The target is 3-isopropylmalate dehydratase from Priestia, possibly just one domain of the protein. The site is mostly a surface of β-strands with an adjoining loop, and the binder is a 121-residue nanobody (VHH). Every structure and outcome here is computed, and none rests on a binding measurement.

Target sequence: MSGAISIISIIPYTYVERKIKRTQKVTIQHSKDMCLYTDNIQTENDCFHINSIFDISYKCVSKESGFLYLHTNQGMFAYTIHTDPAAFIAAYKDIKKKG

Starting nanobody: QVQLVESGGGLVQAGGSLRLSCAASGYTSSDYWFGWFRQAPGKEREGVAAMDDADGETLYADSVKGRFTISRDKGKNTVYLQMDSLKPEDTATYYCAAIPTEEPGGGYAHWGQGTQVTVSS

Co-folded model of the target and the binder:
């Protein structure tokens, strides 16, 4: 059936939740997906229209992790990633080039 | 907490230049991304330029590439936006913003009050 929304590219990111349980701080680490669609990027908590993003950049923090930055009209959003973002960034740039 | 104050806006003819300044205070020991944003009446705010203070990387919106330059003077705790070859469509209120580079999640920590740039034909 035509009309299904397709994920163009996907990259996992780490989200950290901090809770107080019995007067102790507990840190819980979650893995979530950042999904690129034709007209937006979707994360757990946010949806960014492609036109609201003016660039995406990446900085290594260690040999196994780094920050992926979405530079948006609402500001910069940072996501901890543990995989190579090159394919994701390239897919984004292809979409922005055609828009 | 970080406080940001923009200045340097004004009225300029098309083709002219302006340099905006963003005086910053209240920094923690973190490195920051600094950004310039603008909003024209009746339009949504848009990102213009960003700079990673840690290594000096700069990014620009396509509409301003080659015309605008973001820079920083750490000695004066000031971020600049040099705007050359100004066009009437650059008319907007310009805002400076900052967020720590190693703070995962989103949004903005800190914004200035804005400075008006008006480019006449």
């Amino acid at each position: 059936m035509s009309g299904a929304i397709s994920i163009i590219s996907i990259i996992p990111y780490t989200y950290v939740e901090r809770k107080i349980k019995r007067t102790q701080k507990v840190t819980i680490q979650h893995s979530k997906d950042m999904c690129l669609y034709t007209d937006n990027i979707q994360t757990e908590n946010d949806c960014f229209h492609i036109n609201s993003i003016f660039d995406i950049s990446y900085k290594c923090v260690s040999k196994e992790s780094g920050f992926l930055y979405l530079h948006t009209n609402q500001g910069m959003f940072a996501y901890t990633i543990h995989t190579d973002p090159a394919a994701f960034i390239a897919a984004y740039k292809d979409i922005k080039k055609k828009g | 907490q970080v406080q940001l104050v923009e200045s340097g806006g004004g009225l300029v003819q098309a083709g002219g230049s302006l340099r905006l300044s963003c005086a910053a205070s209240g920094y923690t020991s973190s490195d920051y991304w600094f950004g310039w944003f603008r909003q024209a009446p009746g339009k949504e705010r848009e990102g213009v330029a960003a700079m990673d203070d840690a290594d000096g990387e700069t990014l620009y919106a396509d509409s301003v590439k080659g015309r605008f330059t973001i820079s920083r003077d750490k000695g004066k705790n000031t971020v600049y936006l040099q705007m050359d070859s100004l066009k009437p469509e650059d008319t907007a209120t310009y805002y400076c913003a900052a967020i720590p580079t190693e703070e995962p999640g989103g949004g903005y920590a800190h914004w200035g009050q804005g400075t008006q740039v008006t480019v006449s034909s």

Numbering runs sequentially along each chain and follows no antibody scheme. In the starting model, W33 of the binder's CDR1 lies against the target's Y69, H71 and M76. In CDR2, D52, D55 and E57 form salt bridges with target K59, while L59 rests on target D55 and H71. Both chains have a D55 and a contacting residue at 59, so watch which is which. CDR3 covers target F67, Y69 and the stretch from Q74 to A78, and framework residues F37, R45 and G47 meet the target loop around N73.

Each candidate is made from the best design so far, called the reference, and compared with it. Edits are always in the binder.

## Candidate 1: D55Q and I99S

D55Q in CDR2 together with I99S in CDR3 is predicted to be beneficial. The binder's D55 had a salt bridge with target K59, which the neutral Q55 only grazes. I99 lay against target M76, and the smaller serine hardly reaches it.

The binder's D52 and E57 also let go of K59, and E102 in CDR3 takes over as its salt-bridge partner. The lysine apparently does not need a whole cluster of acids, perhaps because crowding like charges has a cost. Neither edit can be credited separately, and both are carried into the new reference.

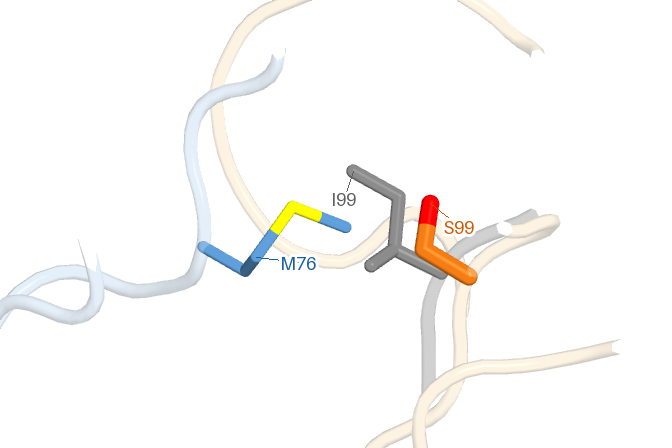
I99S beside target M76, with the old side chain in gray, the new one in orange and target residues in blue, as in all the close-ups. The close-ups each come from a single predicted structure, whose polar contacts are dashed; only those that persist from model to model count as bonds in the text.

## Candidate 2: G105D

With G105D in CDR3, the design ranks lower. The backbone of G105 hydrogen-bonds to the backbone of target A78, whereas D105 keeps no stable contact. Glycine can adopt backbone angles and fit spaces that other residues cannot, so adding a side chain may pull the loop away from the strand. The reference keeps its glycine.

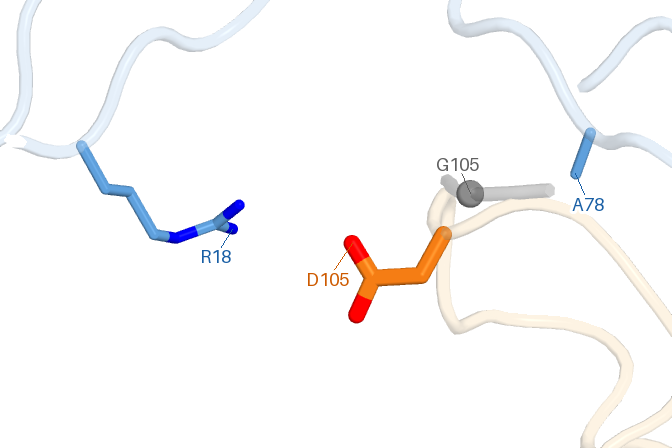
G105D with target R18 and A78.

## Candidate 3: D52Y and P100R

Combining D52Y in CDR2 with P100R in CDR3 is expected to give a much weaker binder. Y52 lies against target K59, where D52 had no lasting contact, and position 100 only brushes target M76 as either proline or arginine.

Further away, the salt bridge from the binder's E102 to K59 disappears. The framework contacts shift as well: F37 trades target G75 for F54, and R45 gains a backbone hydrogen bond to target N73. This suggests that the binder settles differently, though the pair cannot show which edit is responsible. Neither is kept.

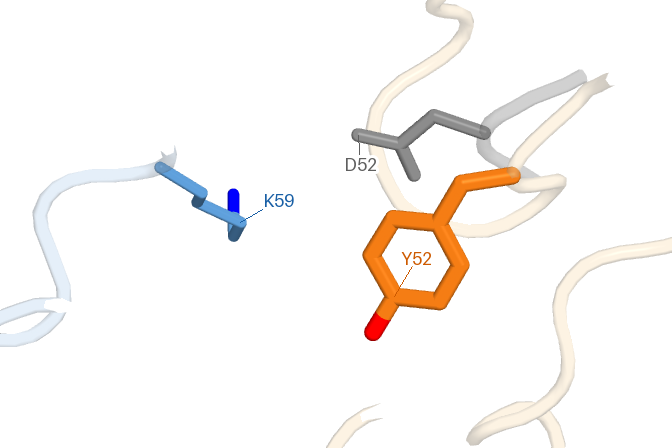
D52Y next to target K59.

## Candidate 4: D52Y and T101A

D52Y, this time with T101A in CDR3, ranks higher. In place of an aspartate with no steady partner, Y52 both packs against target K59 and hydrogen-bonds to it. Tyrosine suits a lysine, since its ring can cover the hydrocarbon stem while its hydroxyl accepts a hydrogen bond.

Position 101 bonds to target Y69 through its backbone, so alanine preserves that link. The visible gain is at Y52, but T101A could contribute too, and candidate 3 shows that the tyrosine does not guarantee an improvement. Both edits join the reference.

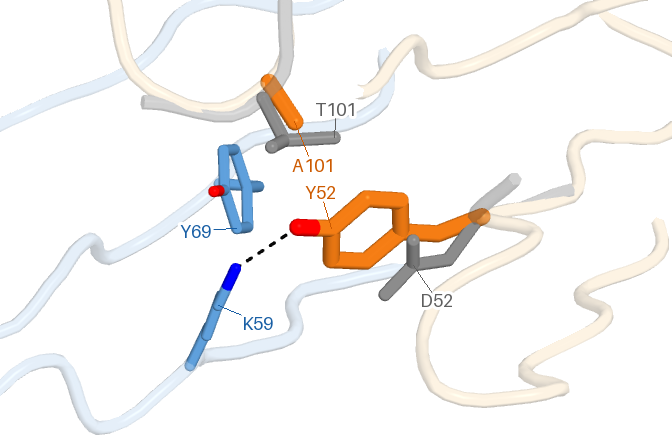
T101A and D52Y with target K59 and Y69.

## Candidate 5: E103D

Shortening a CDR3 acid with E103D is predicted to be deleterious. E103 is only at the fringe of target F67 and A78, and D103 stays marginally near A78 alone. The charge is unchanged, and such faint contacts do little to explain the drop. Glutamate stays.

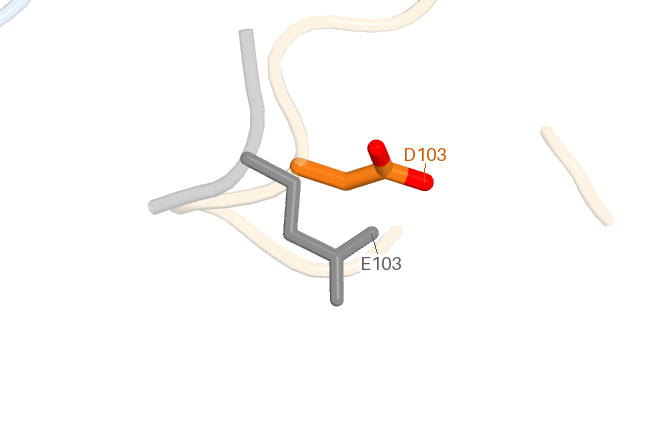
E103D, with no target residue near enough to be drawn.

## Candidate 6: Q55W and E103W

Two tryptophans, Q55W in CDR2 and E103W in CDR3, make an expected weaker binder. In the current reference Q55 lies against target K59, and W55 does the same. W103 gives up the glutamate's faint contacts with target F67 and A78, and the neighboring P104 comes off F67.

The large rings thus find no new partners, and one may disturb the tip of CDR3. The blame cannot be divided between them, and both are dropped.

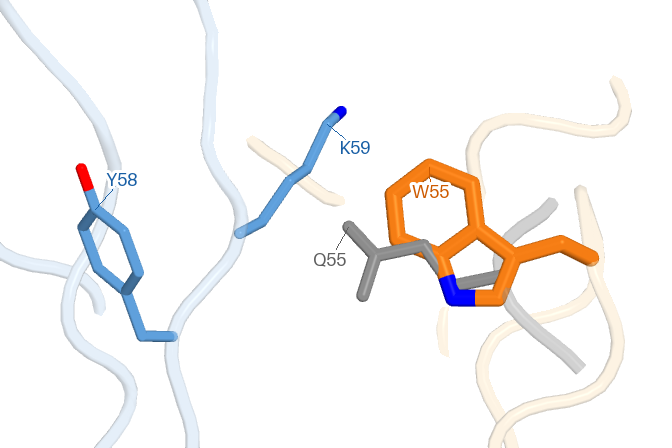
Q55W with target Y58 and K59.

## Candidate 7: W33F and Y52D

W33F in CDR1, paired with the reversion Y52D, ranks far lower. The reference has W33 spanning target Y69, H71 and M76, and Y52 holding target K59. The variant cannot be placed on the target with confidence, so there are no new contacts to read. Shrinking one aromatic side chain and removing another plausibly takes away too much of the interface at once. The reference is unchanged.

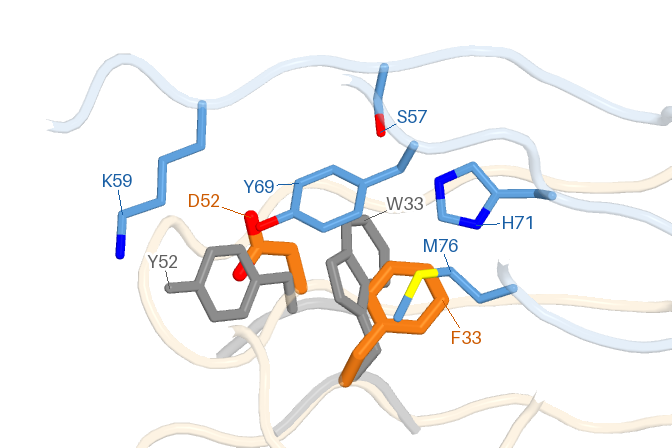
W33F and Y52D, with the variant laid onto the earlier design's pose, beside target S57, K59, Y69, H71 and M76.

## Candidate 8: L59F and Y108F

The pair L59F in CDR2 and Y108F in CDR3 is predicted to be strongly deleterious. Beforehand, the binder's L59 rests on target D55 and H71, and Y108 on target G75 and M76. Afterwards, the model offers no reliable binding arrangement.

Both edits look mild, but one puts a rigid ring in place of a branched chain and the other removes a hydroxyl. Either could matter, and neither is carried forward.

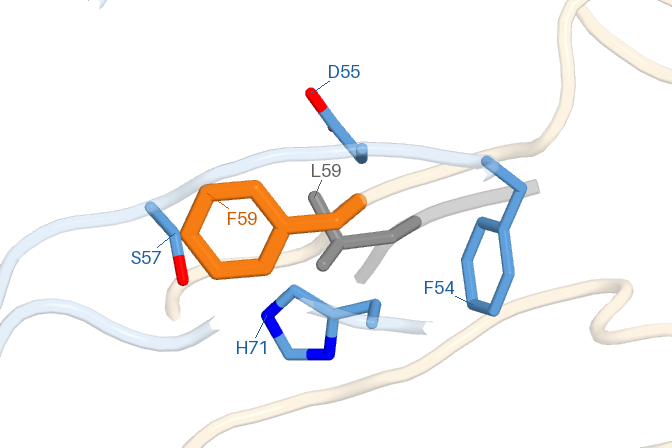
L59F with target F54, D55, S57 and H71.

## Candidate 9: G105L and G106V

Replacing adjacent CDR3 glycines through G105L and G106V lowers the ranking. L105 retains the backbone hydrogen bond with target A78, and V106 skims target M76 and F77 just as the glycine did.

The contacts do not account for the loss. One possibility is that the loop is strained by these side chains, which gain no real packing in return. Both glycines remain.

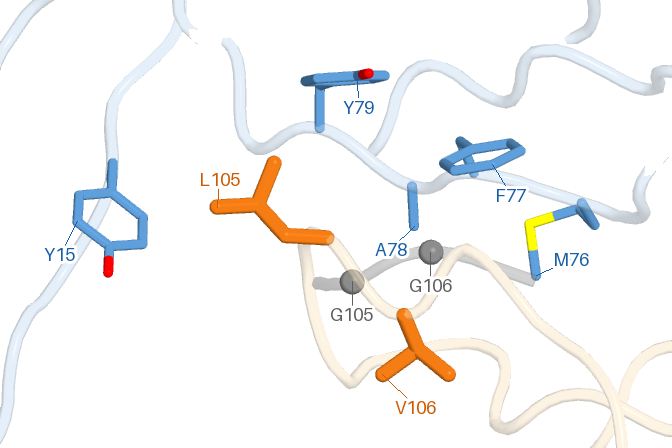
G105L and G106V with target Y15, M76, F77, A78 and Y79.

## Candidate 10: Q55T and A101S

Q55T with A101S is predicted to be roughly neutral. T55 loses the glutamine's contact with target K59. Meanwhile S101 keeps the backbone hydrogen bond to target Y69, packs against that residue and adds a hydrogen bond to K59.

A loss on the CDR2 side of the lysine may be offset by a gain on the CDR3 side, or both changes may matter little. The reference stays as it is.

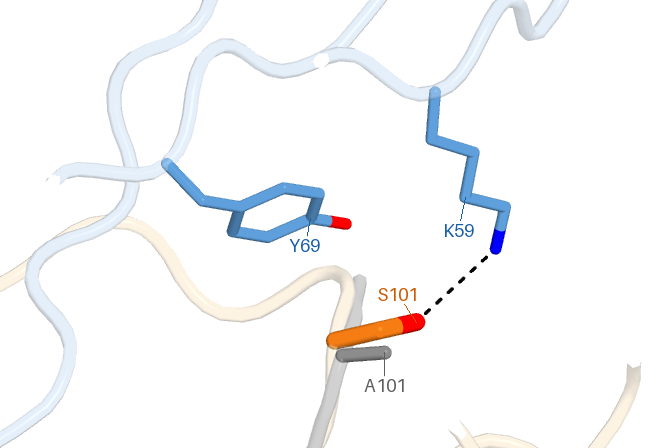
A101S with target K59 and Y69.

## Candidate 11: L59Y

On its own, L59Y in CDR2 is expected to weaken binding. The tyrosine keeps the leucine's contacts with target D55 and H71 and also reaches target S57.

Around the target loop, however, the binder's F37 comes off N73, Y108 comes off G75, and the hydrogen bond from G47 to N73 switches to a purely backbone one. The larger ring seems to win a local contact by unsettling the fit nearby, which would also be consistent with L59F in candidate 8. Leucine is retained.

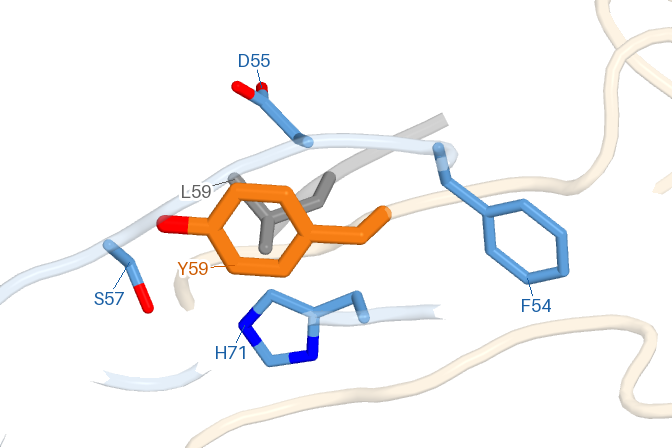
L59Y with target F54, D55, S57 and H71.

## Candidate 12: Y52D and G105R

A much lower ranking follows from Y52D plus G105R. The packing and hydrogen bond between Y52 and target K59 give way to a glancing contact from D52, with no salt bridge despite the opposite charges. R105 loses the backbone bond to target A78 and only grazes F77 and A78.

Two separate attachment points loosen together, which probably explains the size of the drop. Both edits are discarded.

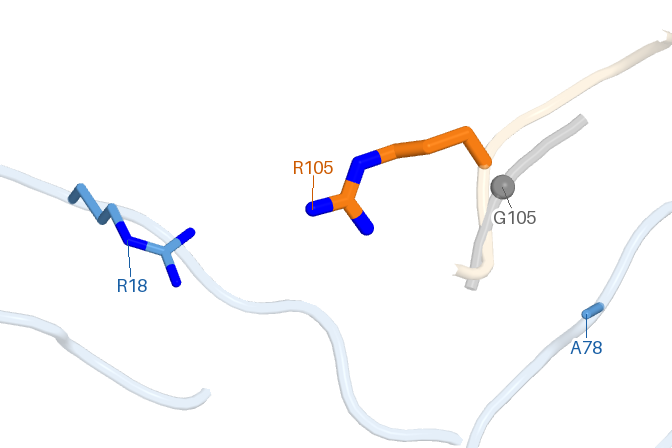
G105R with target R18 and A78.

## Candidate 13: P100R

Tried alone, P100R leaves the ranking about where it was. Arginine, like proline, makes only passing contact with target M76, so this CDR3 position seems to contribute little directly.

The large drop in candidate 3 therefore looks specific to that combination or to its earlier background, which still had T101. Proline stays in the reference.

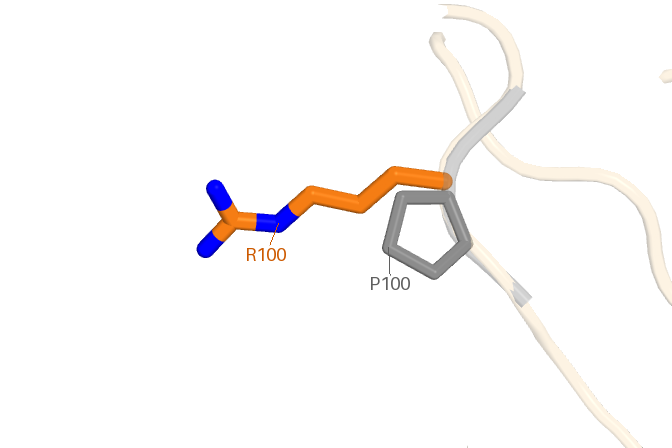
P100R, with no target residue within drawing range.

## Candidate 14: G105K and G106N

The polar pair G105K and G106N is predicted to be deleterious. K105 maintains the backbone hydrogen bond with target A78, while N106 loses the glycine's light touch on target M76 and F77.

As in candidate 9, keeping the bond is not enough. Polar and hydrophobic pairs both fare worse, which suggests that the loop benefits from glycine's small size or conformational freedom. Neither edit is adopted.

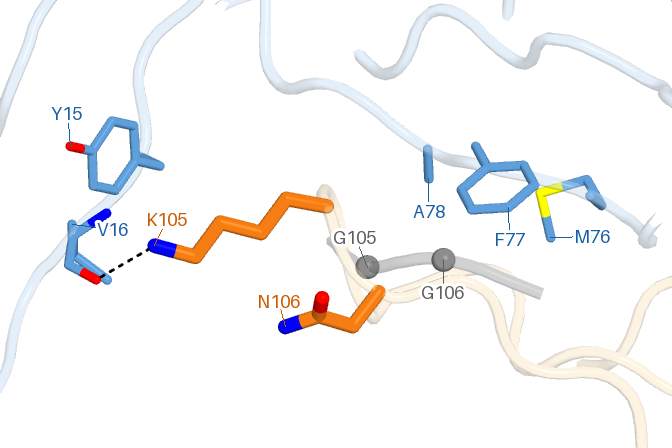
G105K and G106N with target Y15, V16, M76, F77 and A78.

## Candidate 15: W33Y

The single CDR1 edit W33Y is expected to produce a far weaker binder. Tryptophan bridges target Y69, H71 and M76, but with tyrosine the model finds no trustworthy placement.

Here position 33 is isolated, as it was not in candidate 7. The likely reason is that this patch needs the breadth of the two fused rings, which a single ring cannot cover. W33 is kept.

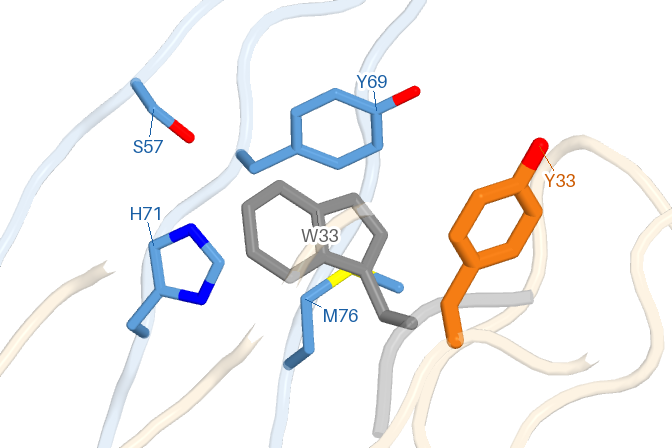
W33Y, with the variant laid onto the earlier design's pose, beside target S57, Y69, H71 and M76.

## Candidate 16: G105K

G105K without a partner edit ranks lower. The backbone hydrogen bond to target A78 is gone, and the lysine merely skirts target M76, F77 and A78. Since aspartate also hurts as a single edit, the trouble is probably the presence of a side chain more than the sign of its charge. The reference is unchanged.

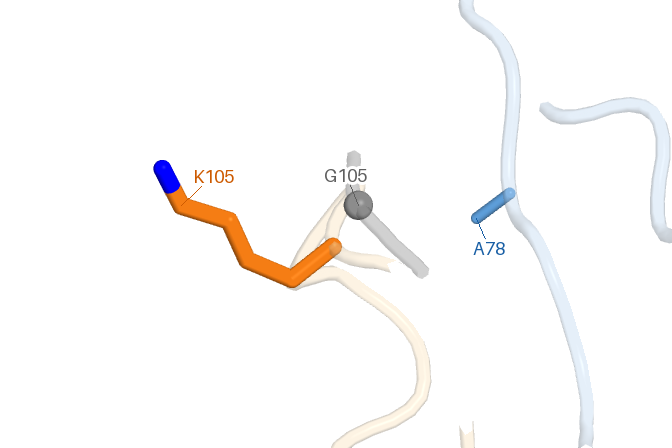
G105K next to target A78.

## Candidate 17: Y108L

Y108L in CDR3 is predicted to be beneficial. The tyrosine lay against target G75 and M76, yet the leucine has no persistent target contact, and a backbone hydrogen bond between the binder's G107 and M76 is lost too.

The gains appear elsewhere: W33 extends its packing to target S57, and S99 now rests on M76. Removing the bulky ring may let the binder seat better around its tryptophan. This edit goes into the reference.

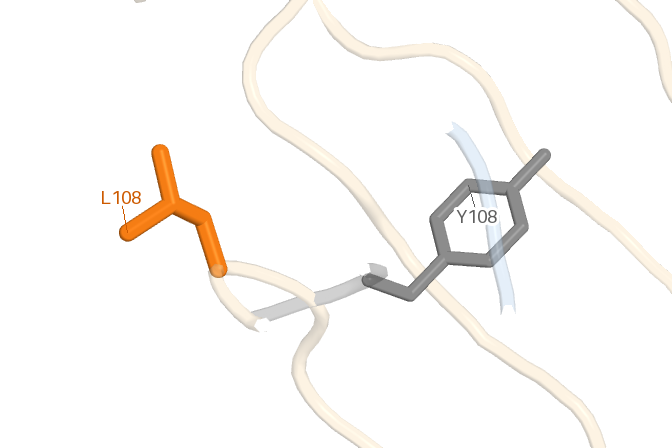
Y108L, with the old binder laid onto the new pose and no target residue close enough to be drawn.

## Candidate 18: E103R and G105N

E103R together with G105N is expected to bind more weakly. Position 103 remains at the edge of target A78 despite the charge reversal. N105 gives up the backbone hydrogen bond with A78 for slight contacts with target Y15, V16 and A78. That loss echoes candidates 2 and 16, although the arginine may share the blame. Neither edit is kept.

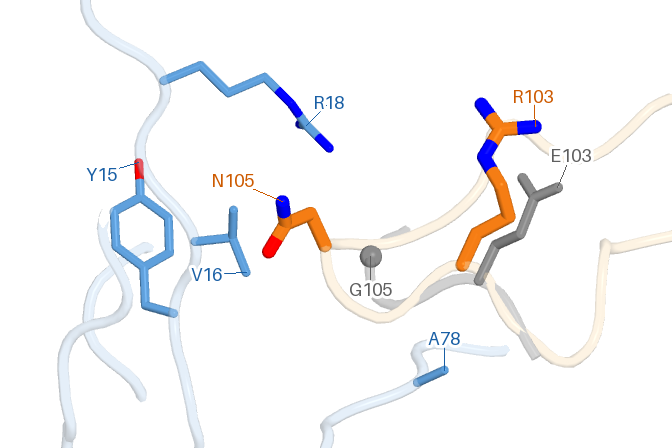
G105N and E103R with target Y15, V16, R18 and A78.

## What the predictions favor

The best design overall is candidate 17, carrying D52Y, D55Q, I99S, T101A and Y108L. It ranks far higher than the starting nanobody, and its interface is modelled with confidence.

Final sequence: QVQLVESGGGLVQAGGSLRLSCAASGYTSSDYWFGWFRQAPGKEREGVAAMYDAQGETLYADSVKGRFTISRDKGKNTVYLQMDSLKPEDTATYYCAASPAEEPGGGLAHWGQGTQVTVSS

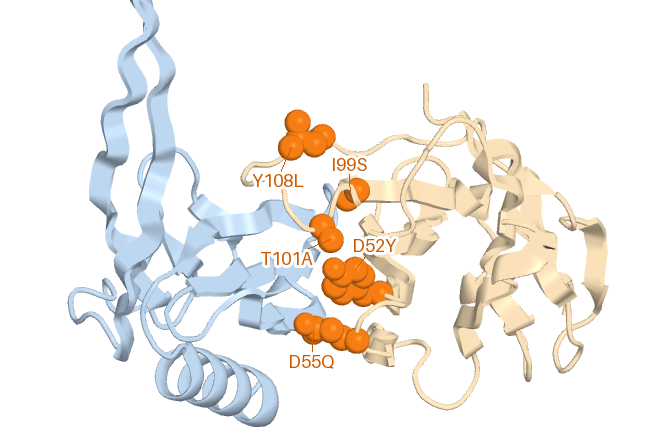
The whole final complex, with the target in pale blue, the binder in pale orange and the side chains that differ from the start as orange spheres.

The predictions favor tryptophan at binder position 33, spread across target S57, Y69, H71 and M76. Around target K59 they favor a mixture of packing and polar partners: Y52 and Q55 lie against it, Y52 adds a hydrogen bond, and D31 and E102 supply salt bridges. A compact leucine at binder position 59 suits target D55 and H71. Nearby, the binder's A50 meets target F54, and F37 and G47 hold the loop at target N73, though these three positions are never varied.

In CDR3, the favored arrangement has small residues at 99 and 101, against target M76 and Y69, with E102 and P104 on target F67. Glycine at 105 pairs with the backbone of target A78, and leucine is preferred to tyrosine at 108 even without a direct contact.

The changes to avoid are a smaller ring at 33, an aromatic residue at binder position 59, and a side chain at 105. Every candidate that replaces E103, replaces G106 or restores aspartate at 52 also ranks lower, although only E103D is tested alone.